# A minibinder for a Clostridium botulinum ComF family protein

The starting design is a 76-residue helical minibinder that rests its third and fourth helices against a ComF family protein from Clostridium botulinum. All structures and binding effects here come from computation rather than measurement.

Target sequence: ISLVSSVYYSGNVKELILKLKYKSEFISGKAFINYMMDTIDIHHIKFDIITYVPSSKKALKERGYNQGEYLAKLVAEKTNKKVVKVLEKSKKTKDQIGLTKNQRWENLKNSFKCVDINKIQGKNILLVDDVLTTGATTFYCSKEMILNGAKDVSILTVAKSTL

Starting binder: MIRELVRRMVRILRRRGGDREELRRLFRRLREQGLSNAEIMRQLFKLIDSDKNPSEKEYFNKMQRMAEFFMSEARQ

Structure prediction before any mutation:
Amino acid sequence: ISLVSSVYYSGNVKELILKLKYKSEFISGKAFINYMMDTIDIHHIKFDIITYVPSSKKALKERGYNQGEYLAKLVAEKTNKKVVKVLEKSKKTKDQIGLTKNQRWENLKNSFKCVDINKIQGKNILLVDDVLTTGATTFYCSKEMILNGAKDVSILTVAKSTL
Amino acid sequence: MIRELVRRMVRILRRRGGDREELRRLFRRLREQGLSNAEIMRQLFKLIDSDKNPSEKEYFNKMQRMAEFFMSEARQ
């Protein structure tokens, strides 16, 4: 498993991520794709398919799209790789607002399941998300894919938060 | 042999402040046996998940420590 972030979550980066999440301003995505591609090149990340952290039903209703999926599609255009949906979020998760770091790890147990397992078997997978915080979400996503036959998982986020 | 190395890694992950250098040595030995990072992680996940009566705190501490170890090692 490789975990890399392109930038720190600070001032202008934070504003651009919020615009992507809540205002669907796809110009922000174009600013991020160059950083993400540089990160892939610098770290020599190799992958066969691209997937993304699934959104909750609440987040999809509020924003109308999955920003991780959008970012994954931008990487796919630059690398000529396919984006495949291979994870979905369970109904068992609670909102993470107000949770401690330990509570976030507890809340996310069994929160993800693989769909379309045949597409991940033996594959090197690039898992895309926008911001890395504790790493719990991406780690549990990786666990699910590895247990279902992924060859390796690399995690790419746009930004890393020190929160 | 692989089972024993994996069991030793899980024992270290159980301990608060567990020996990170010993984890690294065991990880290298498993890789020398031909296992990929993902295969090593799969073996660890299977062993941790096979515990029928874990305390929830102990389980999540192992997951957090495992994540910290592999994410740190993967950057090298």

On binder helix 3, M41 and F45 cover a hydrophobic patch around target F139, I146 and L147, while R42 hydrogen-bonds to the target backbone. Binder D49 forms a salt bridge with target K143, which also hydrogen-bonds to binder Y59. Helix 4 runs across target W105 and F139 toward L3. Each round mutates the running best, initially this design.

## Helix 4 and its neighbours

Round 1. Does the A38D/M66F/A74H variant gain or lose affinity?

Prediction: It loses a great deal, and no reliable pose emerges. A38 lies near target D152, which may repel an aspartate. The other mutations enlarge side chains facing target F139 and S2, so the cause is unresolved.

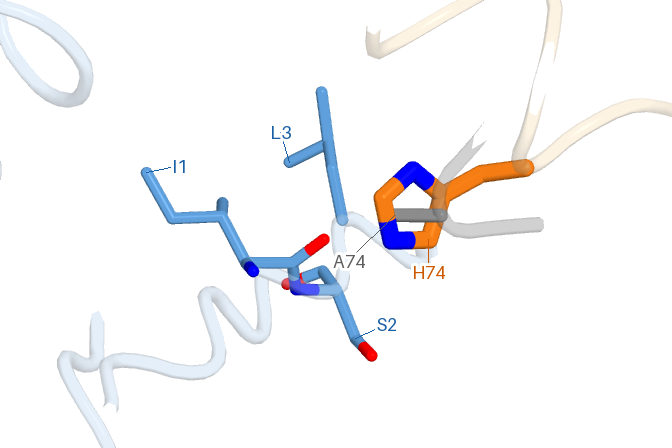
A74H near target I1, S2 and L3, overlaid on the earlier pose, with the old side chain gray, the new one orange and target residues blue. In every panel, a dashed line is a polar contact in that particular model; a bond that most other predictions lack is treated as absent in the text.

Round 2. Would swapping the running best for A67S/A74S improve binding?

Prediction: Yes, an improvement, and both mutations carry forward. Like the alanines, S67 touches target W105 and F139, and S74 touches target S2. Binder M71 loses target F139. The contacts do not explain the gain or single out either serine.

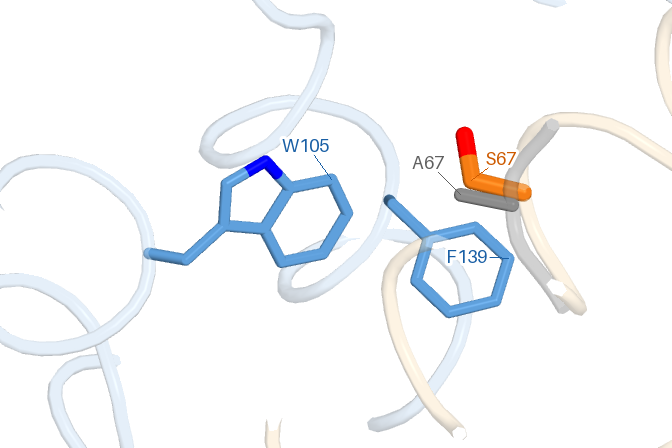
A67S beside target W105 and F139.

Round 3. With Q64R, is binding tightened or loosened?

Prediction: Seemingly neither, so Q64 stays. Arginine keeps the helix 4 contact with target W105 and adds a hydrogen bond to target N102, which may do little more than replace one with water.

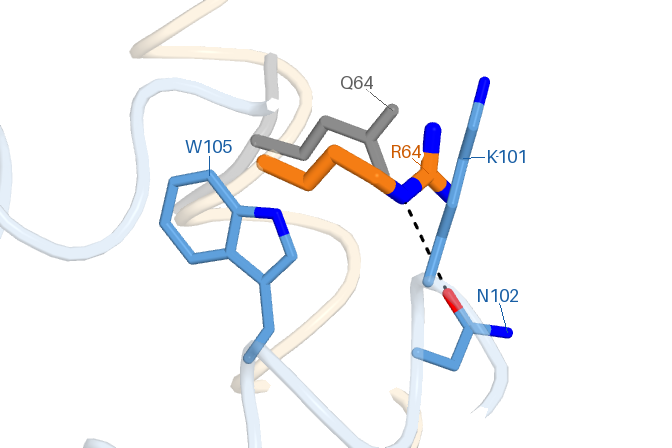
Q64R with target K101, N102 and W105.

Round 4. True or false: F45W/F60Y would outperform the running best.

Prediction: False, the two would tie, and neither mutation is kept. W45 retains target F139, K143 and L147 and reaches I146. Y60, like phenylalanine, lies against target W105, E106 and K109. Both sites seem to tolerate another aromatic ring.

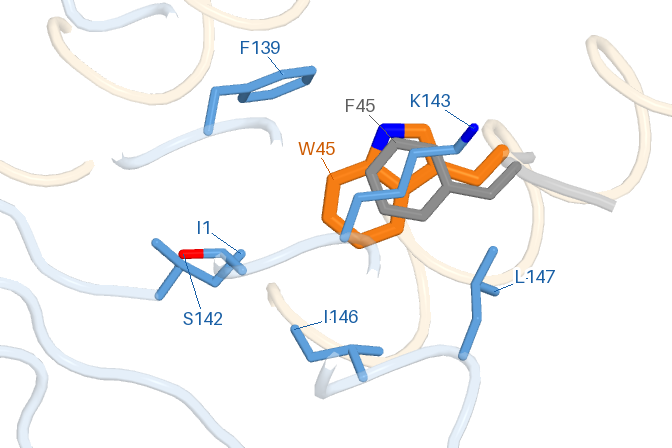
F45W among target F139, K143, I146 and L147.

Round 5. Is binding gained or reduced with Y59F/M66D?

Prediction: Sharply reduced, with no dependable pose. Phenylalanine lacks the hydroxyl that Y59 offers target K143, and aspartate puts a charge where M66 meets target F139. Either could be costly.

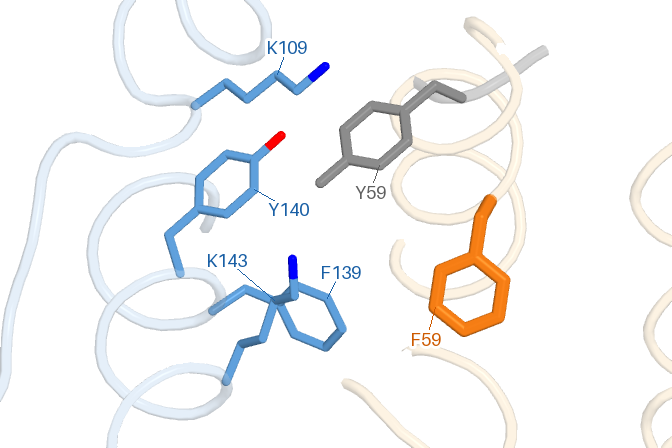
Y59F overlaid on the earlier pose, near target K109, Y140 and K143.

Round 6. In which direction does M71H shift affinity?

Prediction: Downward; affinity likely drops. Both side chains touch target L3, so the contacts offer no explanation, though a rigid ring may fit there less easily than a flexible chain.

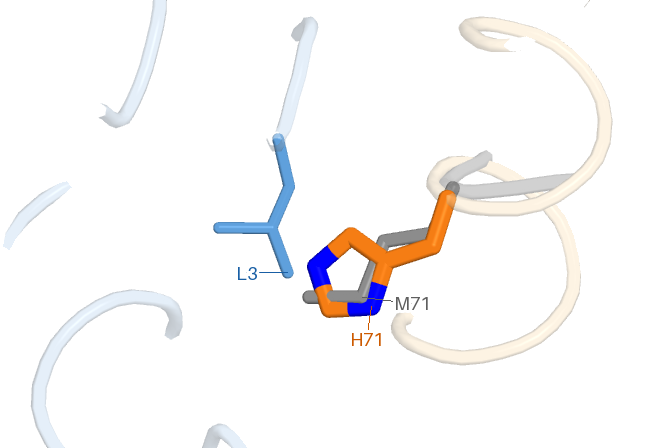
M71H beside target L3.

## The faces around target F139 and W105

Round 7. Does the F45L variant gain or lose affinity?

Prediction: It loses affinity. Leucine keeps target K143 and L147 but misses F139, suggesting it is too small for the patch. Binder M63 also loses target Y140, and a new salt bridge from binder E68 to target K101 does not compensate.

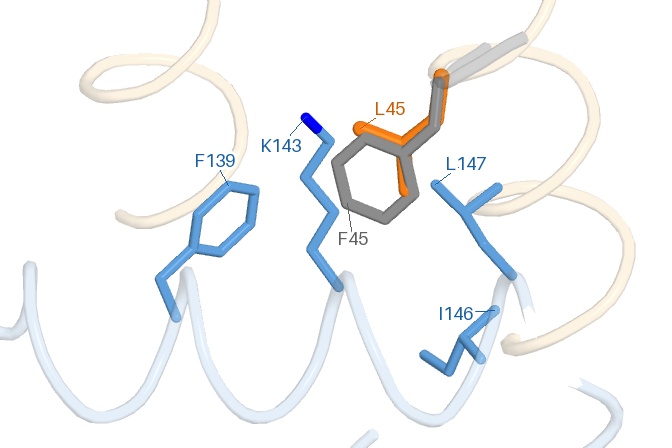
F45L among target F139, K143, I146 and L147.

Round 8. Would switching to F60Y/M63V/M66N improve binding?

Prediction: No, a major setback, leaving no trustworthy pose. M63 spans target W105, F139, Y140 and K143, probably beyond valine's reach, and asparagine brings a polar group to target F139. Since Y60 was tolerated in round 4, suspicion falls on these two.

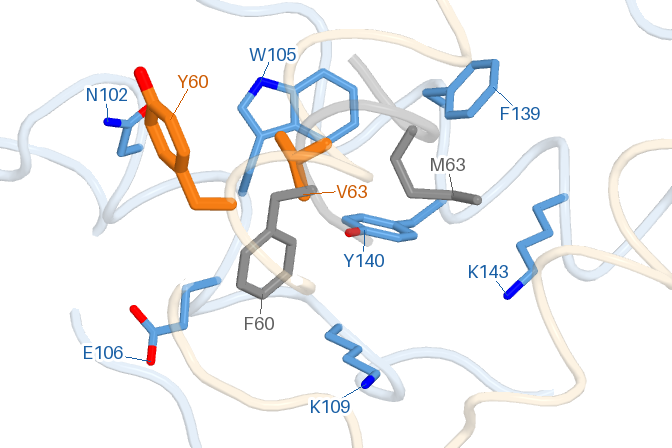
F60Y/M63V overlaid on the earlier pose, near target W105, E106, F139 and Y140.

Round 9. With F60G, is binding tightened or loosened?

Prediction: Greatly tightened, by the look of it, and this becomes the running best. The ring lay against target W105, E106 and K109, whereas glycine only grazes the surface. Binder K57 now meets target E106, and binder Y59 meets target Y140. Removing bulk may let helix 4 settle better, outweighing glycine's usual cost in a helix.

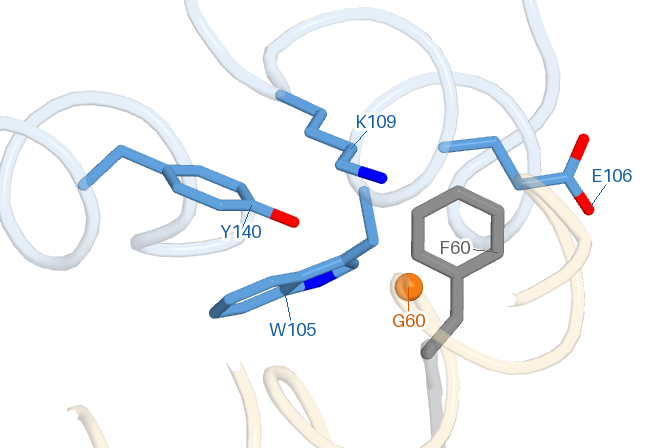
F60G facing target W105, E106, K109 and Y140.

Round 10. True or false: Y59F/Q64M would outperform the running best.

Prediction: False, it would fall far behind. F59 keeps target K109 and Y140 but cannot hydrogen-bond to K143. M64 keeps target W105 and adds N102, while binder M41 loses target I146. The missing hydroxyl is a plausible cause, though not isolated.

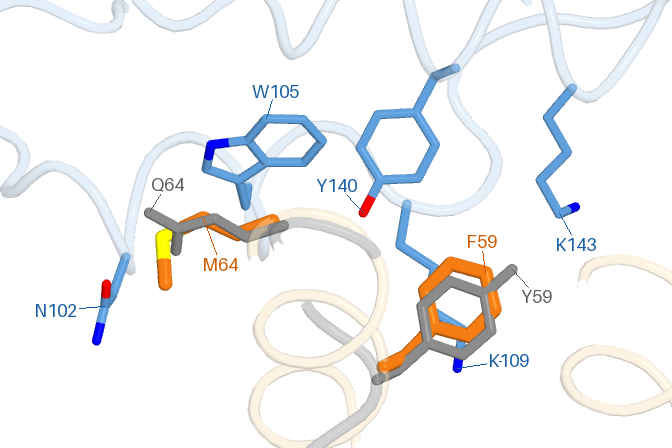
Y59F/Q64M with target N102, W105, Y140 and K143.

Round 11. Is binding gained or reduced with F45G/Y59F/Q64K?

Prediction: Heavily reduced, without a convincing pose. Glycine strips the ring from the target's hydrophobic patch, and the hydroxyl facing target K143 goes too. Those losses probably mask whatever lysine does beside target W105.

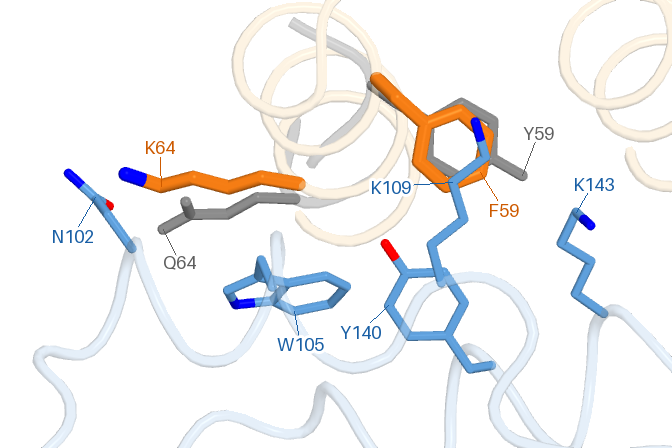
Y59F/Q64K overlaid on the earlier pose, near target W105, Y140 and K143.

Round 12. In which direction does V6A/M71Q shift affinity?

Prediction: Neither direction; affinity is likely unchanged, and the running best stands. Position 6, on helix 1, has no lasting target contact either way. Q71 keeps target L3 but loses I1, and binder M41 loses target I146. Unlike histidine, glutamine may be flexible enough to replace methionine.

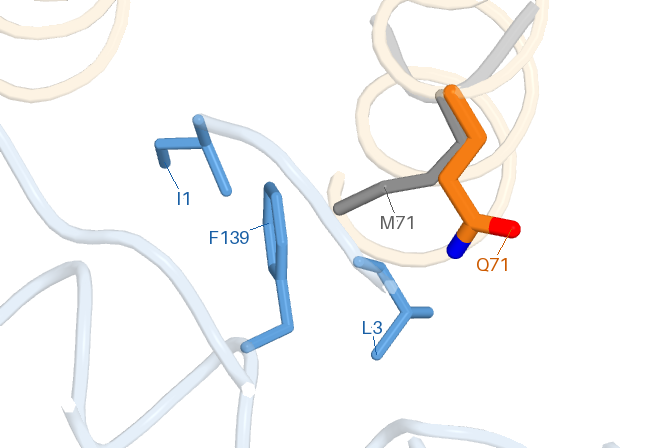
M71Q near target I1, L3 and F139.

Round 13. Does the M63W variant gain or lose affinity?

Prediction: It loses substantially. Tryptophan touches the same target residues as methionine, W105, F139, Y140 and K143. However, binder M41, K57 and Y59 lose target I146, E106 and Y140 respectively, as though the large ring props the interface open.

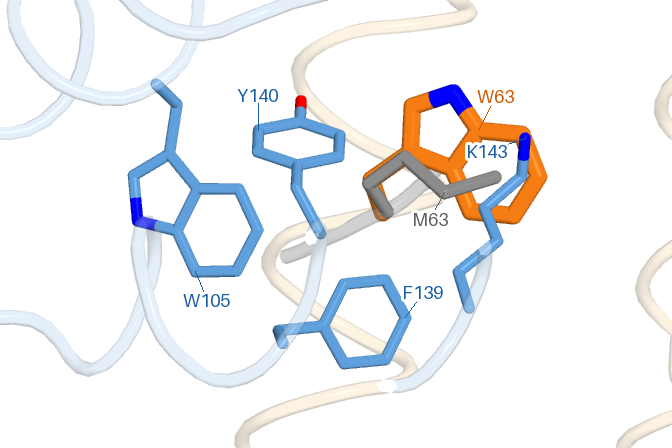
M63W among target W105, F139, Y140 and K143.

Round 14. Would adopting F45M improve binding?

Prediction: No, a severe setback. Methionine keeps target K143 and L147 but loses F139 and I146, although binder A38 picks up the latter. Binder D49 and Y59 both lose their bonds to target K143. A broad ring may both fill the patch and hold that lysine in place.

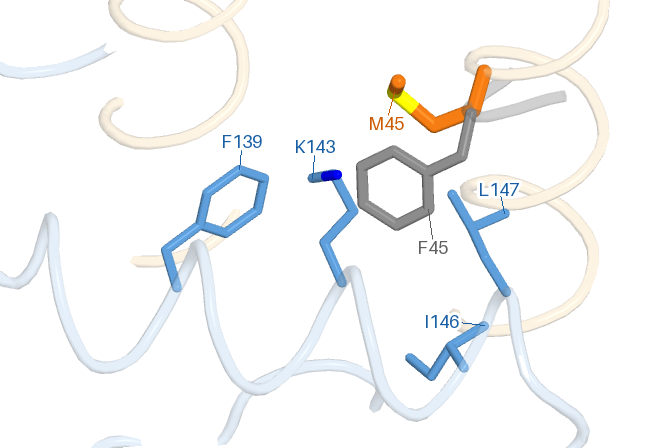
F45M among target F139, K143, I146 and L147.

## The rim and the adjoining core

Round 15. With N37Q/A38E, is binding tightened or loosened?

Prediction: Much loosened, by the look of it, and the pose becomes uncertain. On helix 3, N37 only brushes target I1, and A38 brushes target I146, K151 and D152. As in round 1, an acid near D152 is suspect, but neither round tests it alone.

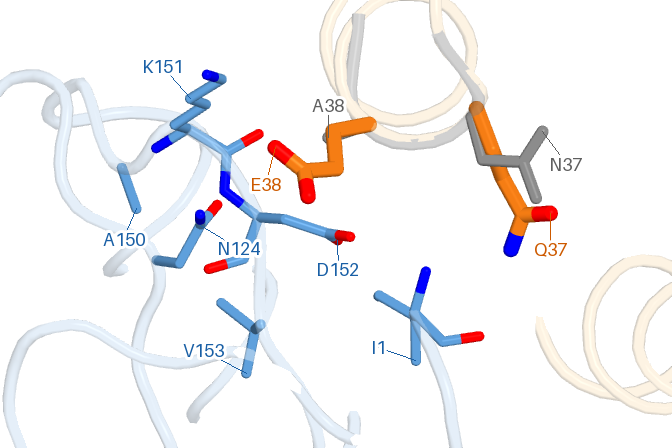
N37Q/A38E overlaid on the earlier pose, near target I1, K151 and D152.

Round 16. True or false: E56N would outperform the running best.

Prediction: False, they would tie, so E56 remains. Glutamate skims target E106, and asparagine skims E106 and K109. This helix 4 position seems too peripheral for losing its charge to matter.

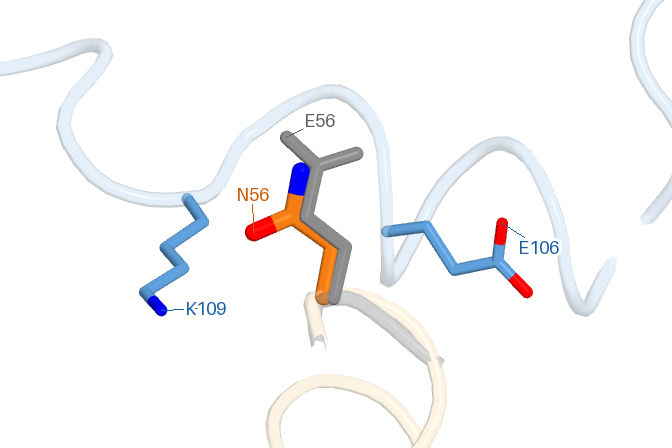
E56N near target E106 and K109.

Round 17. Is binding gained or reduced with R16P/A38V/Q64R?

Prediction: Gained, and all three carry forward. Valine sits against target I146, K151 and D152, which alanine hardly reached. R64 again bonds to target N102, a change that made no difference in round 3. Position 16 is in a loop without persistent target contact. Valine is the likeliest contributor, though the credit cannot be separated.

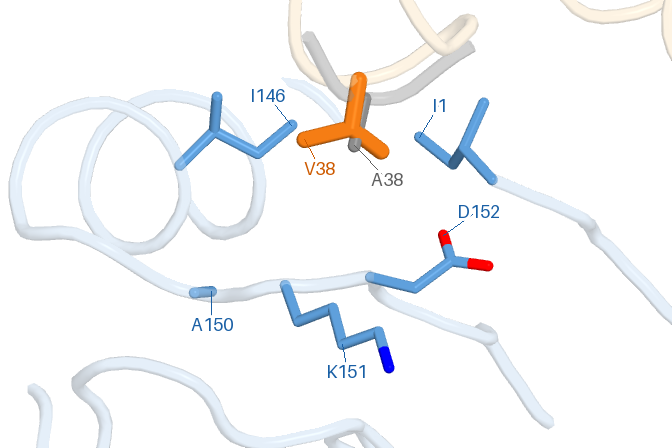
A38V beside target I146, K151 and D152.

Round 18. In which direction does V38L/E56R/M66F shift affinity?

Prediction: Downward; affinity likely falls. L38 keeps valine's partners, F66 still meets target F139, and R56 only brushes target E106 and N107. The contacts leave the drop unexplained, though the larger side chains could cause crowding.

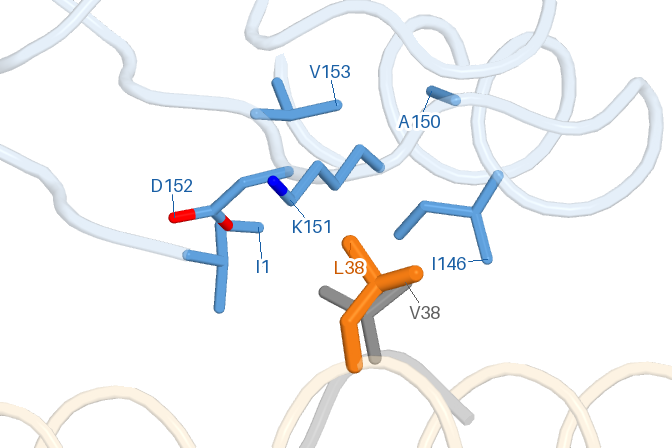
V38L beside target I146, K151 and D152.

Round 19. Does the M41I/F45Y/K57E variant gain or lose affinity?

Prediction: It loses a lot. Y45 keeps phenylalanine's contacts, but I41 retains only target I1, losing F139 and I146. Position 57 leaves target E106 to hydrogen-bond with T100 and N102. Binder E56 approaches the like-charged target E106, and binder Y59 loses its bond to target K143. Thinner packing and a shifted helix 4 may both contribute.

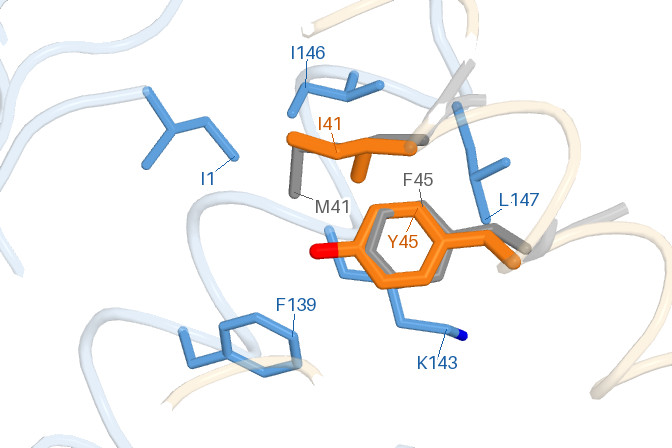
M41I/F45Y among target I1, F139, I146 and L147.

## What this target wants

The best design overall comes from round 17. It carries R16P/A38V/F60G/Q64R/A67S/A74S and is predicted to bind far better than the start, with a confidently modelled interface.

Final binder: MIRELVRRMVRILRRPGGDREELRRLFRRLREQGLSNVEIMRQLFKLIDSDKNPSEKEYGNKMRRMSEFFMSESRQ

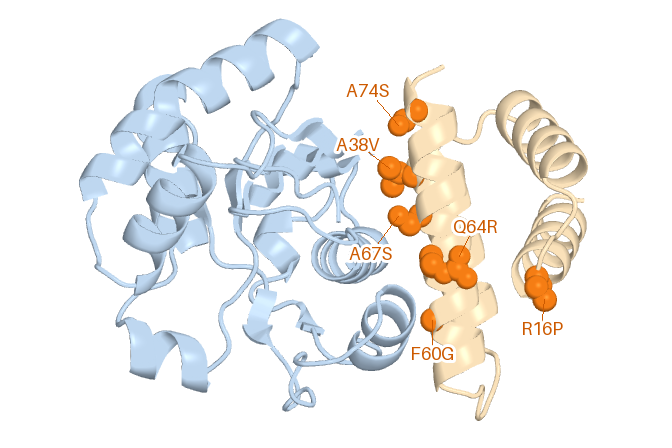
The final complex, with the target pale blue, the binder pale orange and side chains that differ from the start as orange spheres.

The predictions favor a hydrophobic core over target F139, I146 and L147, with an aromatic ring at binder position 45 and flexible methionines at 41, 63 and 66. Position 45 has the clearest evidence, since both leucine and methionine lower predicted affinity on their own. Around this core, the best models keep R42 bonded to the target backbone, and D49 and Y59 bonded to target K143.

Along helix 4, they favor glycine at 60, serines at 67 and 74 as a pair, and a flexible chain at 71. Position 64 accepts glutamine or arginine. At 38, a compact hydrophobic valine appears suitable.

The predictions argue against bulk at 60, tryptophan at 63 and histidine at 71. Acids at 38, polar groups at 66 and loss of the Y59 hydroxyl also look best avoided, although each appears only alongside other mutations.